# Editing a nanobody against a methionine sulfoxide reductase

The site on this Rhabditida peptide-methionine (R)-S-oxide reductase posed a mixed chemical problem. Methionine, leucine and phenylalanine side chains lay beside a strand bearing both acidic and basic residues, so a binder had to cover nonpolar surface while accommodating charge. All structures and changes in binding described here were computed, not measured.

Target sequence, possibly a single domain: MKVLPPETYEVARNSGTEPAFSGAFDKFFEKGRYMCLCCGAELFNSDSKYWSGCGWPAFSKSIDNDLNIVRVPDNSHGMKRVEVKCKNCNAHLGHVFDDGPKETGERYCINSVCMAFEKAE

Starting nanobody: QVQLQESGGGLVQAGGSLRLSCAASGGSFGLPTYAWFRQAPGKAREFAAGIFTAKSSTDYEDSVKGRFTISRDNAKNTMYLQMNSLKPEDTAVYYCAANYVFDRRSWRRDESYDYWGKGTQVTVSS

Here is the predicted structure of the unmutated complex.
Amino acid sequence: MKVLPPETYEVARNSGTEPAFSGAFDKFFEKGRYMCLCCGAELFNSDSKYWSGCGWPAFSKSIDNDLNIVRVPDNSHGMKRVEVKCKNCNAHLGHVFDDGPKETGERYCINSVCMAFEKAE
Amino acid sequence: QVQLQESGGGLVQAGGSLRLSCAASGGSFGLPTYAWFRQAPGKAREFAAGIFTAKSSTDYEDSVKGRFTISRDNAKNTMYLQMNSLKPEDTAVYYCAANYVFDRRSWRRDESYDYWGKGTQVTVSS
């Protein structure tokens, strides 16, 4: 296993999408709260997490209708997507799509490396 | 696979200070939950200090509170334990532990941590 230098690790965490099916929370469905790893802002409740098959943690809705999330148009890579970022610290989280479950119609596709998880009591 | 490496242990006179480091490597990202455990000769391993980095929440075993400080350097993916006013009873092997999941109800239990360092010896002389 290759050991990464701390600065390379920080750049990878801040600049990219983790590999599909590789994240700590990809196949993870414990009850609790997901929050921004960098600042602790609450982002998602485990109740909205579902298996989408896309290779990244997927949520059908955010806490309090994007209370701590800001949406930014993203035309990178020749695609029209909507980036989601932490409202408090501006950290990149992932993207939101309109192909989610019927309840909301939305799928938040979030990098595991951007989140911390606290188990429900 | 995440690997943890402790450093900074050694021999120190009572009343002195040491700073232990725990460097995390082998993964693509940092871990939100860290703790230090210690094991004195002939005793069970016990919790000393813990941190949940997302909320900067900390917890300390009573005998070290006010003397030990756990912290994290966000830029270096390194967790520290600053140990001041050291006493002979602080003599132990100190272990760094970490996990992706934080559970406040089991913070002090070594079963809550999936990743462990090999330990570093701290010896406090009279």
């Amino acid at each position: 296993m290759k050991v990464l230098p701390p600065e390379t690790y920080e750049v990878a965490r801040n600049s990219g999408t983790e590999p599909a099916f590789s994240g700590a929370f990809d196949k993870f469905f414990e009850k609790g709260r997901y929050m921004c790893l960098c600042c602790g802002a609450e982002l998602f409740n485990s109740d909205s997490k579902y298996w989408s098959g896309c290779g990244w943690p997927a949520f059908s809705k955010s806490i309090d209708n994007d209370l701590n999330i800001v949406r930014v148009p993203d035309n990178s890579h020749g695609m029209k997507r909507v980036e989601v970022k932490c409202k408090n610290c501006n950290a990149h989280l992932g993207h939101v799509f309109d192909d989610g479950p019927k309840e909301t119609g939305e799928r938040y596709c979030i990098n595991s490396v951007c989140m911390a998880f606290e188990k429900a009591e | 696979q995440v690997q943890l490496q402790e450093s900074g242990g050694g021999l120190v006179q009572a009343g002195g200070s040491l700073r232990l480091s725990c460097a995390a490597s082998g993964g693509s990202f940092g871990l939100p939950t860290y703790a230090w455990f210690r094991q004195a000769p002939g005793k069970a391993r016990e919790f000393a200090a813990g941190i949940f980095t997302a909320k900067s929440s900390t917890d300390y075993e009573d005998s070290v509170k006010g003397r030990f400080t756990i912290s994290r350097d966000n830029a270096k993916n390194t967790m520290y334990l600053q140990m001041n006013s050291l006493k002979p009873e602080d003599t132990a092997v100190y272990y760094c532990a970490a996990n992706y999941v934080f559970d406040r109800r089991s913070w002090r239990r070594d079963e809550s941590y999936d990743y462990w360092g090999k330990g570093t010896q701290v010896t406090v002389s009279s």

Numbering ran sequentially along each chain, without an antibody scheme. Every edit was to the binder, and each candidate was compared with the incumbent, the best design so far.

Initially, the binder's CDR1 lay against target L37, V113 and A116, and CDR2 covered M35. CDR3 touched target A24 and F28 and ran along the F117–K119 strand.

## G26N and A54S

The bottom line on G26N with A54S was poorer predicted binding. Binder position 26 in CDR1 made no lasting contact either way. In CDR2, A54 had rested on target M35, whereas serine only grazed M35, C39 and G40, and the pose moved. A hydroxyl may have suited this nonpolar spot poorly.

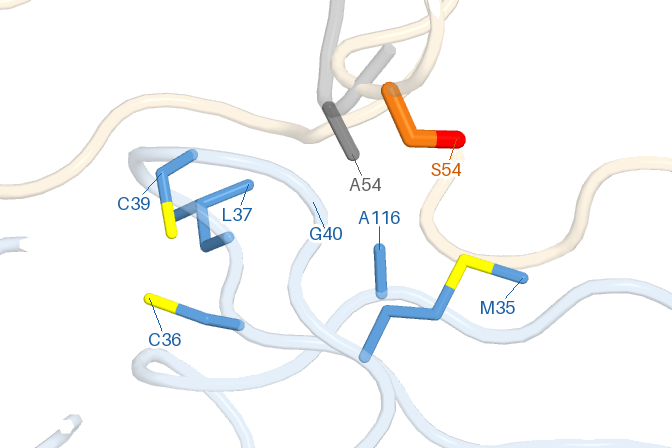
A54S near target M35, C39 and G40, with the old side chain gray, the new one orange and target residues blue. Each close-up shows one of several predicted models, with close polar atoms joined by dashes; some don't hold up in repeat predictions, and the text doesn't count them.

## G26P, F29S and A54P

The predicted outcome of G26P, F29S and A54P was an improvement. Binder P54 reached target L37 as well as M35, while S29 gave up most of phenylalanine's contact with target V113 and P26 stayed clear. In the shifted pose, binder K55 lost its salt bridge to target E118 and settled against G40. Proline's nonpolar ring plausibly helped at 54, but no edit was isolated. This candidate became the incumbent.

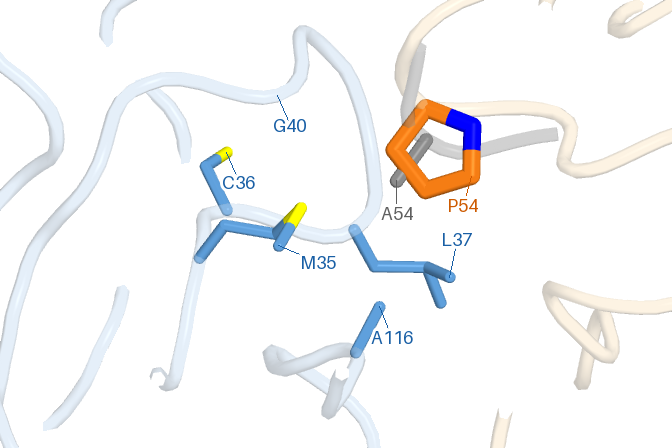
A54P beside target M35 and L37.

## Y100F, F102I and R105L

The computed call for these CDR3 edits was a large loss, with no reliable pose. Binder Y100 had touched target A24, R105 had touched E121, and F102 had hydrogen-bonded, backbone to backbone, with F117 and K119. Losing the hydroxyl, the ring or the charge could each have mattered.

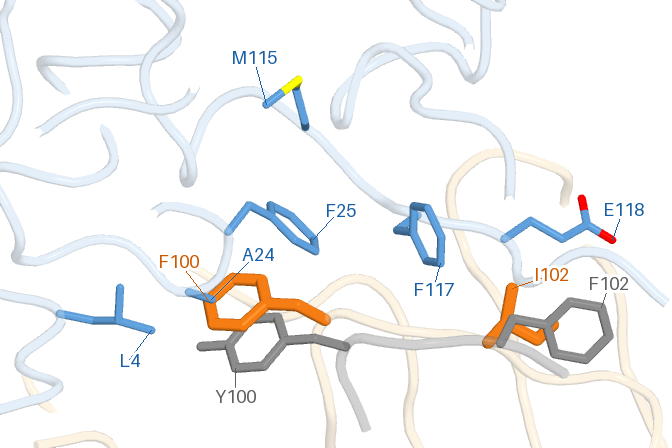
F102I and Y100F near target A24, F25, F117 and E118.

## F52L, P54V and V101L

The F52L, P54V and V101L variant was predicted to bind far less tightly than the incumbent and could not be placed with confidence. Binder F52 and P54 had covered target M35, A116 and L37, and V101 had met F28 and F117. Every replacement was hydrophobic, suggesting that shape mattered too.

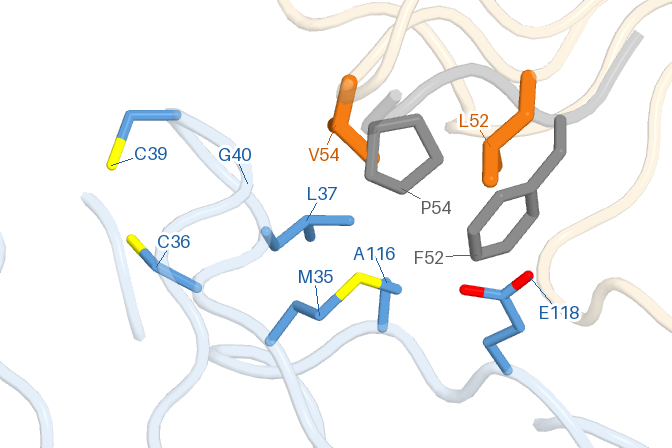
P54V and F52L around target M35, L37 and A116.

## K55Y, Y100V and F102Y

Against the incumbent, the modelled outcome for K55Y, Y100V and F102Y was a large loss. Tyrosine could not reproduce binder K55's salt bridge, now to target E42. Valine shortened the side chain facing target A24, and Y102 added a hydroxyl near E118. Without a dependable pose, the cause stayed unresolved.

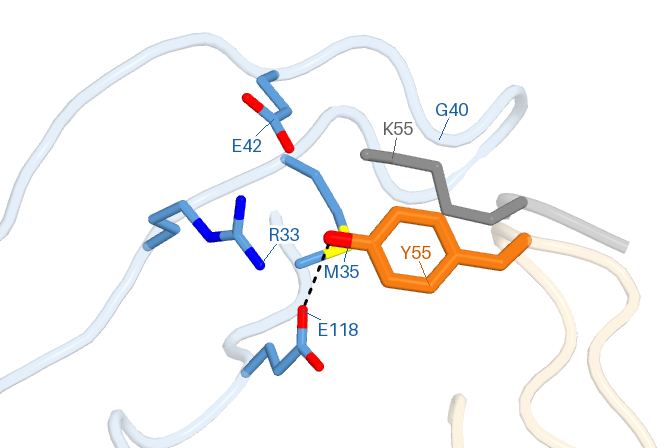
K55Y near target M35, G40 and E42.

## F102P

Predicted binding with F102P worsened sharply, and no credible pose remained. Proline lacks the backbone NH needed to donate a hydrogen bond, so it probably broke the pairing with target F117 and K119. It also removed the aromatic ring that had lain on target E118.

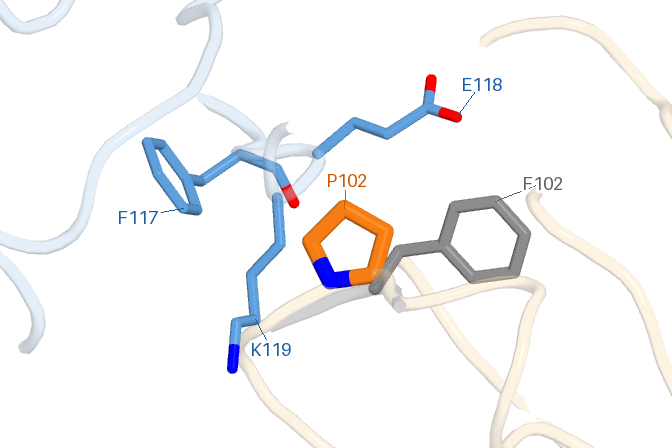
F102P laid onto the incumbent's pose beside target F117, E118 and K119.

## F52E, D103E and R104Y

The bottom line on F52E, D103E and R104Y was much poorer predicted binding, with the pose uncertain. Binder E52 brought charge to where a ring had covered target M35 and A116, and Y104 could not keep arginine's salt bridge to E118. Both seemed costly, though lengthening binder D103 beside target K119 may also have contributed.

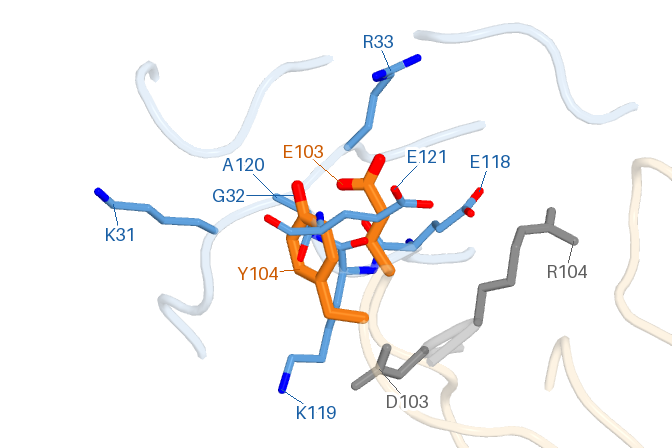
D103E and R104Y laid onto the incumbent's pose near target E118, K119 and E121.

## F52G, P54E and Y100G

The computed outcome of F52G, P54E and Y100G was a severe loss. The glycines stripped away the rings that had met target M35, A116 and A24, while glutamate replaced proline beside nonpolar L37. Lost packing and a poorly placed charge may explain why no trustworthy pose emerged.

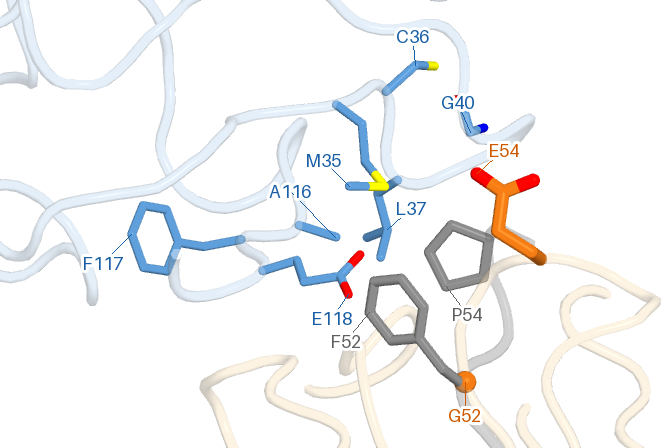
P54E and F52G laid onto the incumbent's pose near target M35, L37 and A116.

## V101R and F102L

The predicted call for V101R with F102L was a loss. Binder R101 still lay against target F28 and F117, and L102 kept the backbone pairing, which therefore did not require a ring. Binder K55 left target G40 and regained E118, while R105 lost E121. Arginine's charge may have been awkward beside the phenylalanines, but its effect was not separated from leucine's.

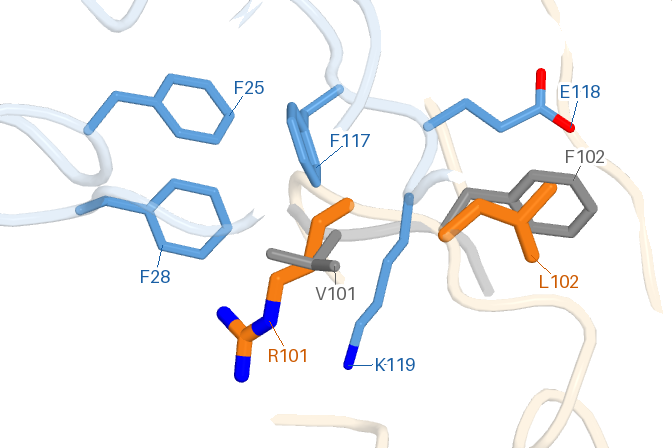
F102L and V101R against target F28, F117, E118 and K119.

## P54N, F102L and R104F

The P54N, F102L and R104F variant was expected to bind far less tightly, and its placement was unreliable. Binder L102 had been compatible with a pose in the previous candidate. Suspicion thus fell on polar N54 beside target M35 and L37, and on removing the charge that paired with target E118.

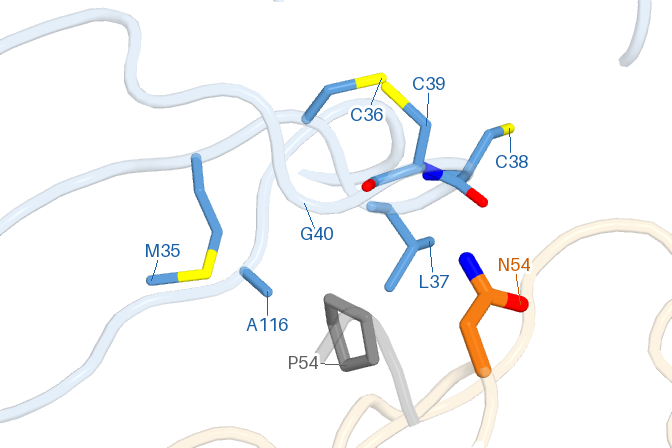
P54N laid onto the incumbent's pose near target M35, L37 and G40.

## D103S and S106G

Relative to the incumbent, the modelled outcome for D103S with S106G was a gain. Binder D103 had leaned on target K119, whereas serine only brushed K119 and E121. Position 106 made no persistent contact before or after. Removing an acid near target E121 may have eased repulsion, or glycine may have relaxed CDR3. Both edits were carried forward.

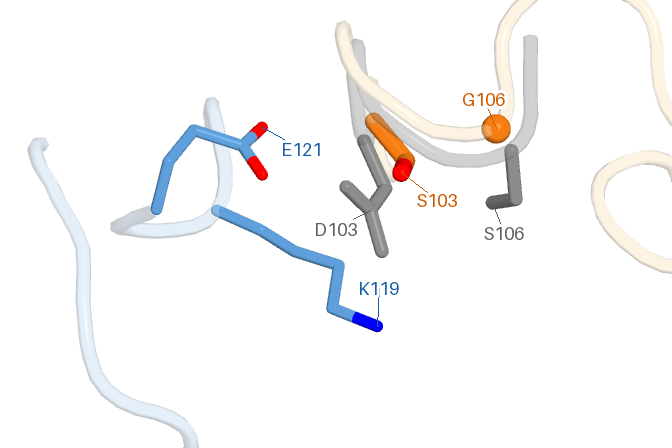
D103S and S106G, with target K119 and E121.

## R104D

Predicted binding with R104D worsened. The salt bridge to target E118 disappeared, and aspartate made only glancing contact with E118 and E121, probably because like charges repel. Binder K55 left target G40 and paired with E118, and Y100 reached F25, but these changes did not compensate.

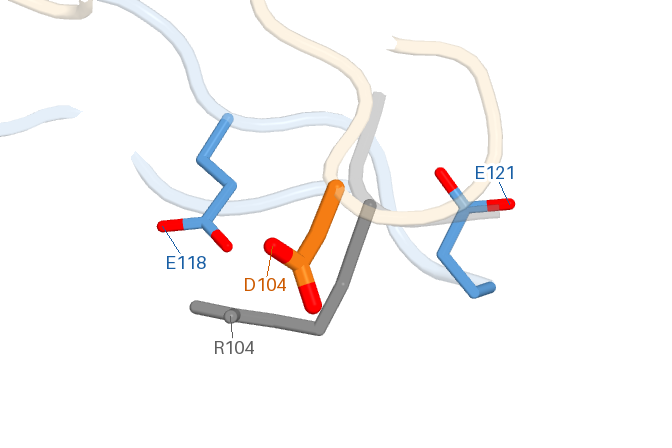
R104D near target E118 and E121.

## K55Q and R104G

The bottom line on K55Q with R104G was far poorer predicted binding. The edits removed the binder charges that had paired with target E42 and E118, respectively. No convincing pose survived, perhaps because K55 could no longer stand in for R104 as it had in the previous candidate.

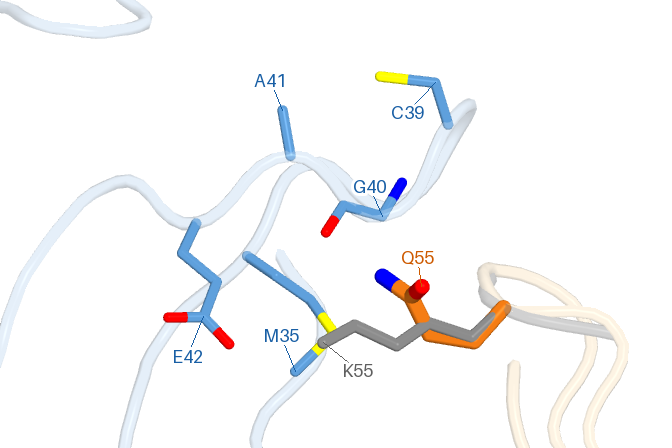
K55Q laid onto the incumbent's pose near target M35, G40 and E42.

## P32S

The predicted outcome of P32S was an improvement, and this candidate became the incumbent. In CDR1, proline had packed against target L37 and A116, which serine scarcely reached. The contacts did not explain the gain, though releasing proline's backbone constraint may have helped the loop settle.

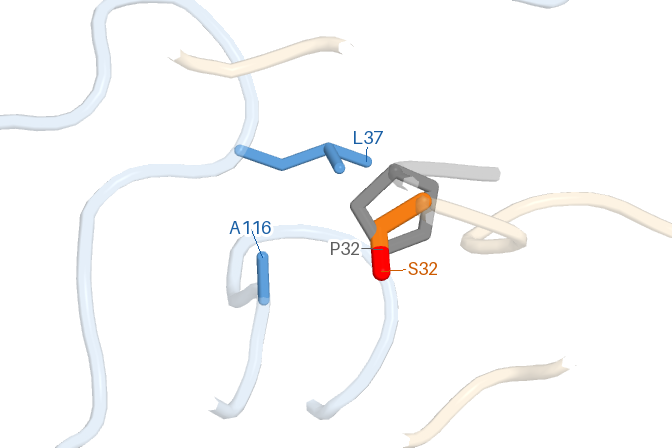
P32S beside target L37 and A116.

## S32W, Y100T and V101F

The computed call for S32W, Y100T and V101F was a large loss, without a reliable pose. Tryptophan may have crowded target L37 and A116, and binder F101 may have crowded target F28 and F117. Threonine also removed the ring that by now lay against target A24 and F25.

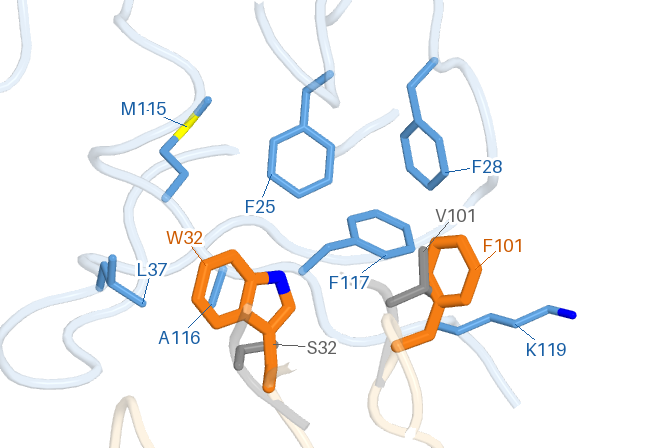
V101F and S32W near target F28, L37, A116 and F117.

## P54A and V101L

The P54A and V101L variant was predicted to bind far less tightly. Binder A54 kept target M35 and L37 and gained a backbone hydrogen bond to G40, but lost A116. L101 still met target F28 and F117. The pose shifted, breaking hydrogen bonds from binder K55 to target G40 and from S103 to E121. New contacts, S103 with target K119 and an R105 salt bridge to E121, did not make up the difference.

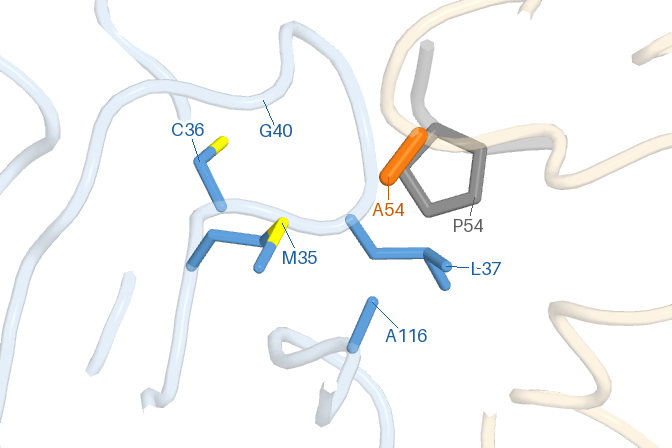
P54A near target M35, L37, G40 and A116.

## What the target favored

The best design carried G26P, F29S, P32S, A54P, D103S and S106G. It was predicted to bind far better than the start, with a confidently modelled interface.

Final nanobody: QVQLQESGGGLVQAGGSLRLSCAASPGSSGLSTYAWFRQAPGKAREFAAGIFTPKSSTDYEDSVKGRFTISRDNAKNTMYLQMNSLKPEDTAVYYCAANYVFSRRGWRRDESYDYWGKGTQVTVSS

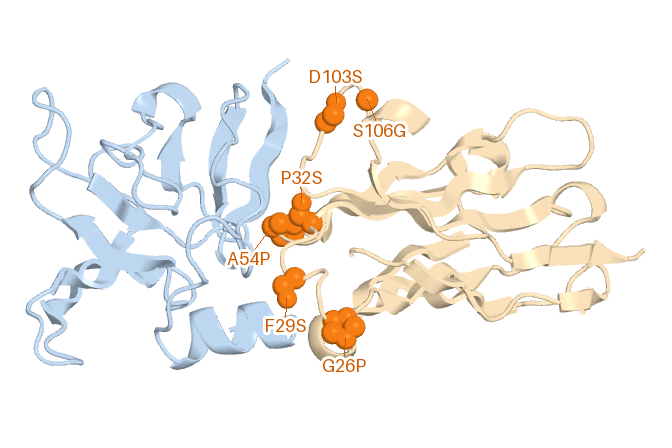
The final complex, with the target pale blue, the binder pale orange and side chains differing from the start as orange spheres.

The predictions favored nonpolar cover for target M35, L37 and A116, supplied by aromatic F52 and compact P54, with K55 alongside bonding to the target's G40 backbone. In CDR3 they favored Y100 against target A24 and F25, small hydrophobic V101 against F28 and F117, and F102 with its backbone free to pair with F117 and K119. Most of these preferences were inferred from combined edits.

At the charged end, they favored positive R104 opposite target E118, with neutral S103 and the backbone of R104 and R105 hydrogen-bonding to E121. Serine suited CDR1, both at 32 and at 29, where it hydrogen-bonded to target E7.

The clearest things to avoid were proline at binder 102 and an acid at 104, each tested alone. Less certainly, the predictions disfavored polar residues at 54, larger side chains at 101, and losing the ring at 52 or 100.